# Editing a minibinder against a CoA-binding domain protein

The starting design is a helical minibinder of 63 residues. Its second and third helices lie across strands, helices and loops of its target, a CoA-binding domain-containing protein from Chloroflexota.

Target sequence: MLQAKTIAVVGISEREDRASNYVSDYMQSEGYKIYPVNPNIDGWFGLKSHESIEDVPGKVDIVDVFRRSSNVMPVAKDAVAAGAKVLWLQQGIVNYEAAAFALNKGLTVVMDSCIMVEHKSMKLGL

Starting binder: DPLYNEVKEKAKTANTPESINELQKLLVMLAAQIEKQFASKKIIRDYERWKRIIIRNIFKAIQ

The two are predicted to dock like this:
């Protein structure tokens, strides 16, 4: 029926006080399919954590990035290679070189924004 | 400021994948300019508003 709305969350954490955790929990509760991507953890609340975007089994619509700005370029390259539609750099994360790269490959890019906050705002009509 | 004015004009008409892509490229340039220079509260507010055009398009396109 409907295409799954899929998010690969790079740098996802199992710690509930981390944005990468509670933002991902919110998006999952809103009907998005979450693919955890973090080589440093085995899983995320019952879901397998993949070592890279390449390992995600299926289509990835959004690559949601919780990594230091200096480490974004490899993620951008992986997102392009995986055929993702959106590269989303979370609040506080800015990398102009990675953004330019992804834009030139046809991706949509958002920087320095919380996907949860923007999703809530959209639902409220703000 | 010519970049700000260019973004403002593109934001009025961005409604196709190509025009959205052009707006994004200009917004990235504007963000870099804001970071390097003291920008007025109005410029920052307009930038955030225009960025939401892109964000709205994302959520609609993925639906």
């Amino acid at each position: 029926m409907l295409q799954a709305k899929t998010i690969a969350v790079v740098g996802i954490s199992e710690r509930e006080d981390r944005a990468s955790n509670y933002v991902s929990d919110y998006m999952q509760s809103e009907g998005y399919k979450i693919y955890p991507v973090n080589p440093n953890i085995d899983g995320w609340f019952g879901l397998k954590s993949h070592e890279s975007i390449e390992d995600v089994p299926g289509k990835v619509d959004i690559v949601d990035v919780f990594r230091r700005s200096s480490n974004v370029m490899p993620v951008a390259k992986d997102a392009v290679a995986a055929g993702a539609k959106v590269l989303w750099l979370q609040q506080g994360i800015v990398n102009y070189e990675a953004a330019a790269f992804a834009l030139n490959k046809g991706l949509t890019v958002v920087m320095d924004s919380c996907i949860m906050v923007e999703h809530k705002s959209m639902k409220l009509g703000l | 400021d010519p970049l700000y004015n260019e973004v403002k004009e593109k934001a009025k008409t961005a409604n196709t994948p190509e025009s959205i892509n052009e707006l994004q490229k200009l917004l990235v340039m504007l963000a870099a300019q804001i970071e390097k220079q003291f920008a007025s509260k109005k410029i920052i507010r307009d930038y955030e508003r225009w960025k939401r055009i892109i964000i709205r398009n994302i959520f609609k396109a993925i639906q």

Every structure here is modeled, and every binding outcome is predicted from that model rather than measured.

## Round 1: R56V

Binder R56, on helix 3, only grazes target L126. Would R56V make the binder better?

Probably not; predicted binding looks unchanged. Valine finds no lasting contact, and the arginine apparently had little to lose. The starting sequence remains the working design.

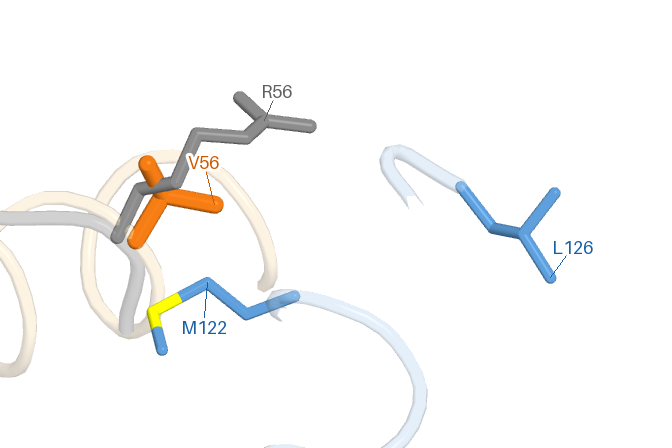
R56V near target M122 and L126, with the old side chain gray, the new one orange and target residues blue. Each close-up shows one of several predicted models, with close polar atoms joined by dashes; some don't hold up in repeat predictions, and the text doesn't count them.

## Round 2: K51W

Binder K51, on helix 3, hydrogen-bonds to target S113 and the backbone of M111. Can you tell how binding shifts, if at all, with K51W?

The prediction shifts sharply downward, and the edit is dropped. Tryptophan rests against target V109 without the lysine's bonds, and binder A31 loses its backbone bond to target Y96. In this version of the binder, the bulky ring may disturb the fit.

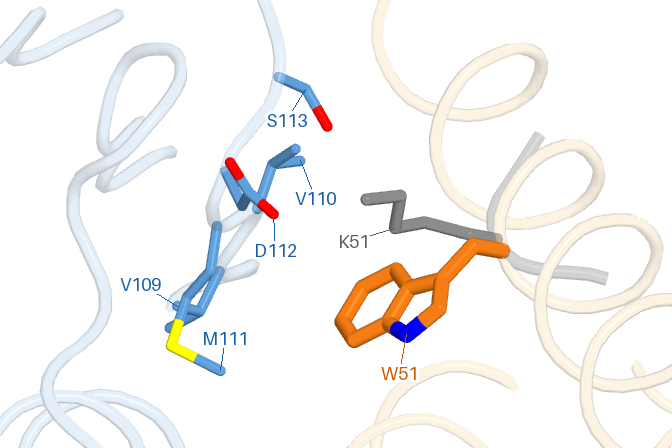
K51W beside target V109, M111 and S113.

## Round 3: Q24S

On helix 2, binder Q24 lies against target L103 and T108 and hydrogen-bonds to the backbone of V109. How would binding shift if the binder took on Q24S?

It is predicted to strengthen, so Q24S joins the working design. Serine keeps the bond, while binder N21 gains hydrogen bonds to the backbone of target L103 and L107. The shorter side chain may let the helix settle closer.

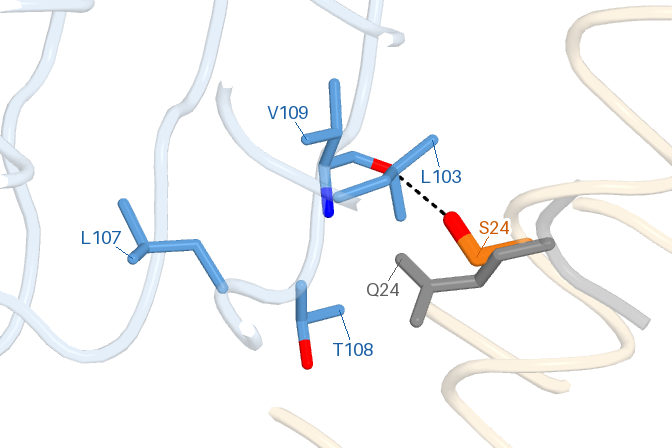
Q24S with target L103, T108 and V109.

## Round 4: K25F

Binder K25, on helix 2, leans on target L103. What would you expect of K25F, relative to the working design?

Predicted binding is comparable, and lysine stays. Phenylalanine meets the same leucine, suggesting that the lysine's carbon chain already supplies enough nonpolar contact.

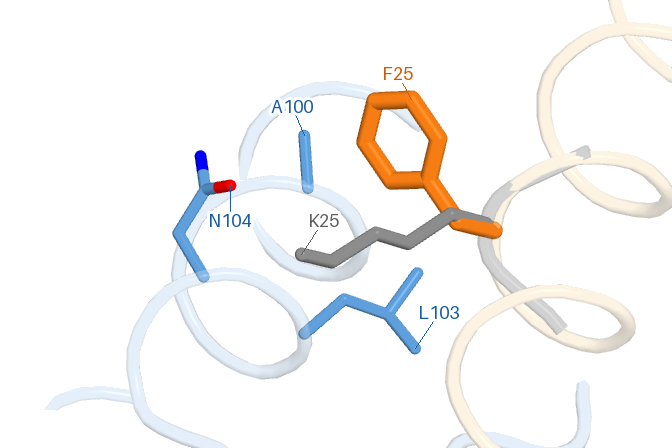
K25F near target A100, L103 and N104.

## Round 5: K51H

Binder K51 still bonds to target S113 and the M111 backbone. Would K51H improve the binder?

Probably not; it looks worse in the model and is set aside. Histidine only brushes target V110, M111 and S113. It can form hydrogen bonds, but its short, stiff side chain seems unable to reach the lysine's partners properly.

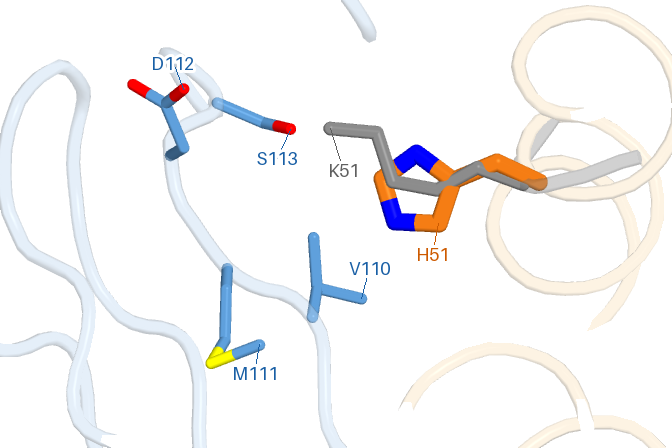
K51H beside target V110, M111 and S113.

## Round 6: I20L and I62Y

Binder I20, on helix 2, skims target T108, while binder I62, near the end of helix 3, touches the target's own I62. Does binding shift with I20L and I62Y together?

The prediction hardly moves, and neither edit is kept. Binder L20 has no stable partner, while the tyrosine lies across target D61, I62 and K85. Wider contact need not help, though the edits could also offset each other.

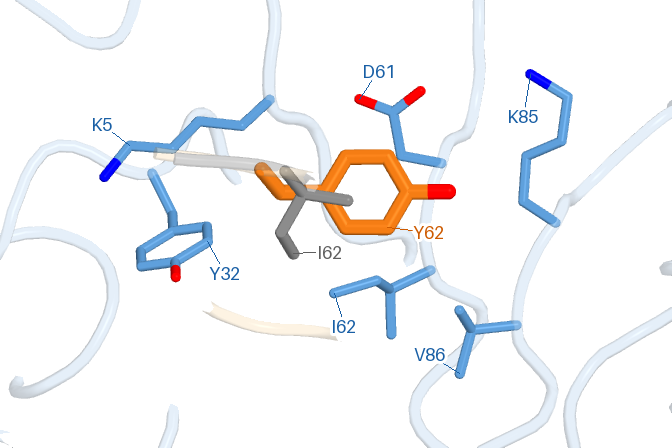
I62Y among target D61, I62 and K85.

## Round 7: E35I

Binder E35, on helix 2, rests against target Y96 and hydrogen-bonds to it. How would binding respond to E35I?

It is predicted to weaken greatly, so glutamate stays. Isoleucine still touches the tyrosine but cannot bond to its hydroxyl, and binder N21 loses its bond to the target L103 backbone. The glutamate's polar link may help position the whole helix.

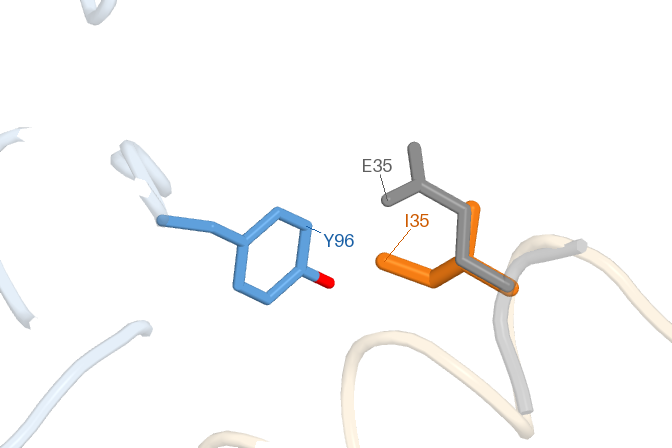
E35I next to target Y96.

## Round 8: I44K

Binder I44, on helix 3, makes no sustained contact with the target. What outcome would you expect from I44K?

Binding is expected to match the working design, which is left as it is. Lysine finds no partner either, presumably because this position lies outside the interface.

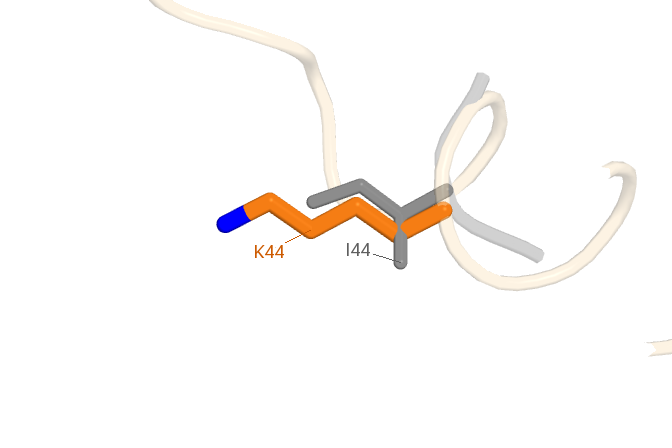
I44K, with no target residue close enough to draw.

## Round 9: F59T

On helix 3, binder F59 nestles among target W88, I115, E118, H119 and M122. Would F59T make a better binder?

Probably not; modeled binding is worse, and phenylalanine stays. Threonine touches target L2 instead, and binder I55 picks up target M122. A small polar side chain probably cannot fill the space that the aromatic ring occupies.

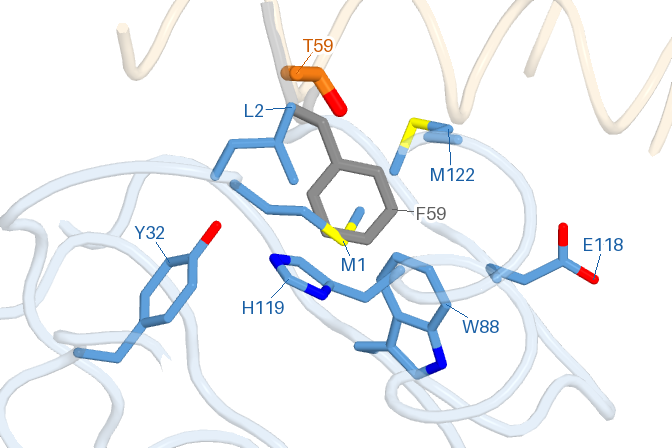
F59T with target L2, W88, E118, H119 and M122.

## Round 10: I62L

Binder I62 still sits against target I62. Can you say which way binding moves, if at all, with I62L?

The prediction moves upward, and I62L enters the working design. Leucine keeps that contact and also reaches target K5 and D61. Since leucine and isoleucine are the same size, the gain probably comes from where the side chain branches.

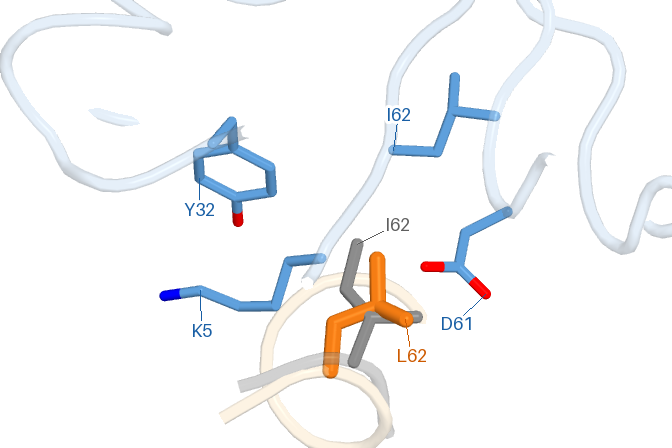
I62L among target K5, D61 and I62.

## Round 11: I20L and I54L

Binder I20 now has no regular partner, and binder I54, on helix 3, lightly touches target T108, V109 and V110. How would binding change with I20L and I54L?

It is expected to strengthen, and both edits are carried forward. Each leucine only grazes that strand, but binder N21 gains contact with target G106 and a backbone hydrogen bond to target T108, which binder S24 now also touches. The benefit may be an indirect change in seating, and neither edit can be credited alone.

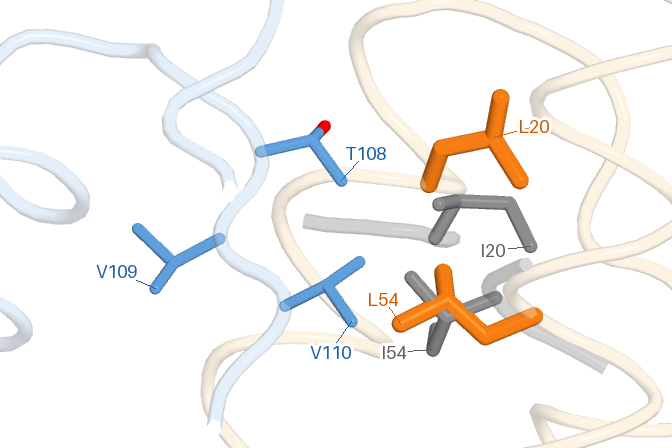
I54L and I20L along target T108, V109 and V110.

## Round 12: N21R and V28I

On helix 2, binder N21 hydrogen-bonds with target L103, L107 and T108 and touches G106. Binder V28 sits among target Y96, L103 and M111. How should N21R with V28I compare with the working design?

Predicted binding is similar, so neither is adopted. Isoleucine adds target A99, and binder A31 regains its bond to target Y96. Arginine touches target G106 and L107 but bonds only to L103, while binder S24 and I58 lose contact with target T108 and V86, respectively. Gains and losses may cancel.

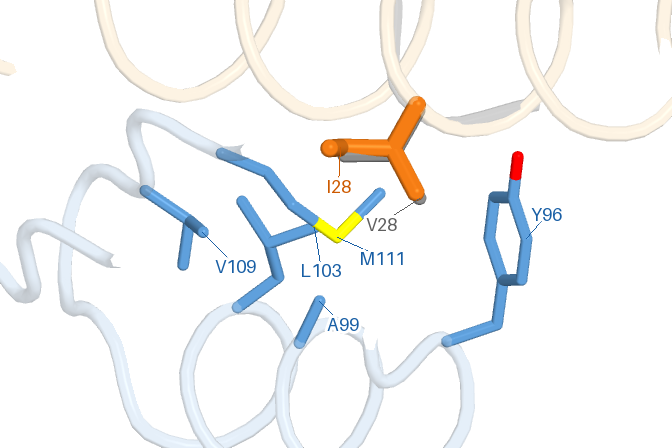
V28I among target Y96, A99, L103 and M111.

## Round 13: A31G and L54P

Binder A31, on helix 2, just reaches target Y96, and binder L54 skims target T108 through V110. Would A31G with L54P help?

Probably not; the prediction is far worse, and both are discarded. Glycine's backbone bonds to target Y96, while proline has no lasting contact. Binder N21 loses target G106 and T108, and binder S24 loses target T108, although binder S24, K25 and I58 gain target L103, N104 and W88, respectively. Glycine and proline both tend to destabilize helices, so either could be responsible.

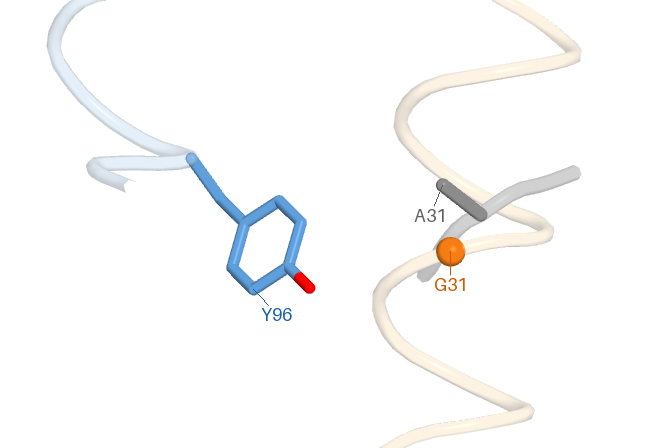
A31G beside target Y96.

## Round 14: R56K

Binder R56 now rests on target M122. Is there any shift in binding with R56K?

Essentially none is predicted, and arginine stays. Lysine keeps the positive charge but scarcely reaches the methionine, suggesting that this contact matters little.

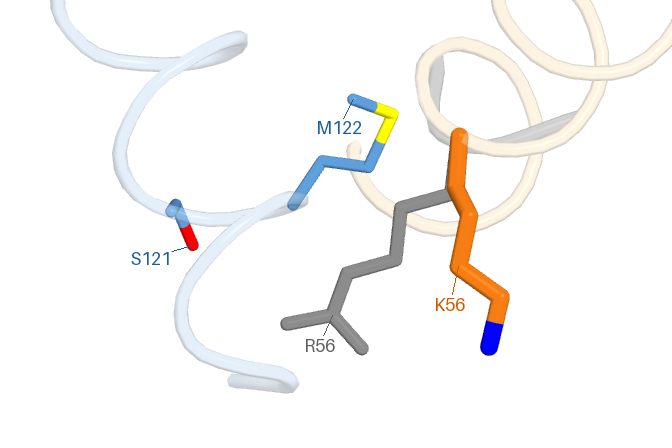
R56K near target S121 and M122.

## Round 15: K51V

Binder K51 retains its hydrogen bonds to target M111 and S113. What would happen to binding with K51V?

It is predicted to hold about level, and the edit is not kept. Valine gives up the bonds and only brushes target S113. They appear dispensable in this working design, though the contacts do not explain why histidine fares worse earlier.

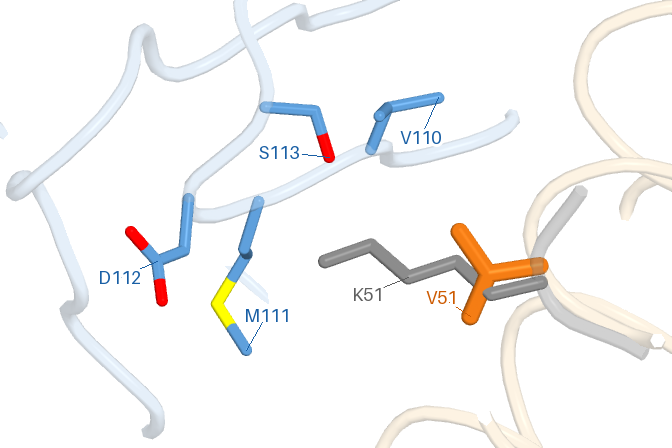
K51V with target V110, M111 and S113.

## Round 16: K51W

Binder K51 has the same target partners as in round 2, but the working design now carries I20L, Q24S, I54L and I62L. What do you expect of K51W here?

Modeled binding is comparable, and lysine remains. Tryptophan now lies against target V110 rather than V109, and binder L54 settles against target T108. The intervening edits may let the interface accommodate a ring that is costly in the starting design.

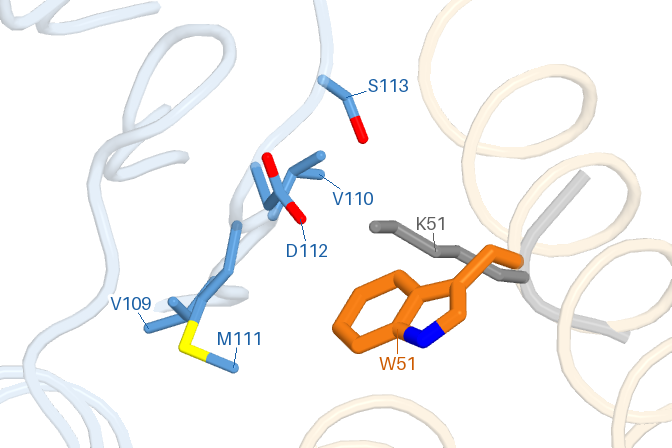
K51W near target V109, V110, M111 and S113.

## The resulting design

The best design overall carries I20L, Q24S, I54L and I62L. It is predicted to bind far better than the start, with a confidently modeled interface.

Final binder: DPLYNEVKEKAKTANTPESLNELSKLLVMLAAQIEKQFASKKIIRDYERWKRILIRNIFKALQ

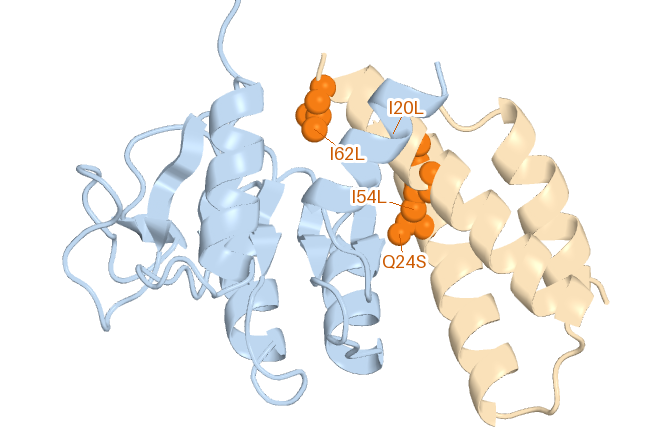
The whole final complex, with the target pale blue, the binder pale orange and side chains that differ from the start as orange spheres.

## What this target wants from a binder

On helix 2, the predictions favor polar groups that meet the target's exposed backbone: a small serine at binder position 24 for target V109, alongside binder N21 for target L103 and L107. Nonpolar binder V28 covers target Y96, L103 and M111, and position 35 favors glutamate, which can hydrogen-bond to target Y96.

On helix 3, they favor a hydrophobic face. Binder I55 and I58 cover the target's strands, aromatic F59 fits between target W88 and the neighboring helix, and leucine does best of those tried at 62. Binder R52 forms a salt bridge with target E118, though no edit tests it. Leucines at binder positions 20 and 54 are favored as a pair, while the edits tried at 25, 44 and 56 make little difference.

The predictions argue against a purely nonpolar side chain at 35, a small polar one at 59, and the pairing of glycine at 31 with proline at 54. Lysine is the safest choice at 51, where the cost of a replacement depends on the rest of the binder.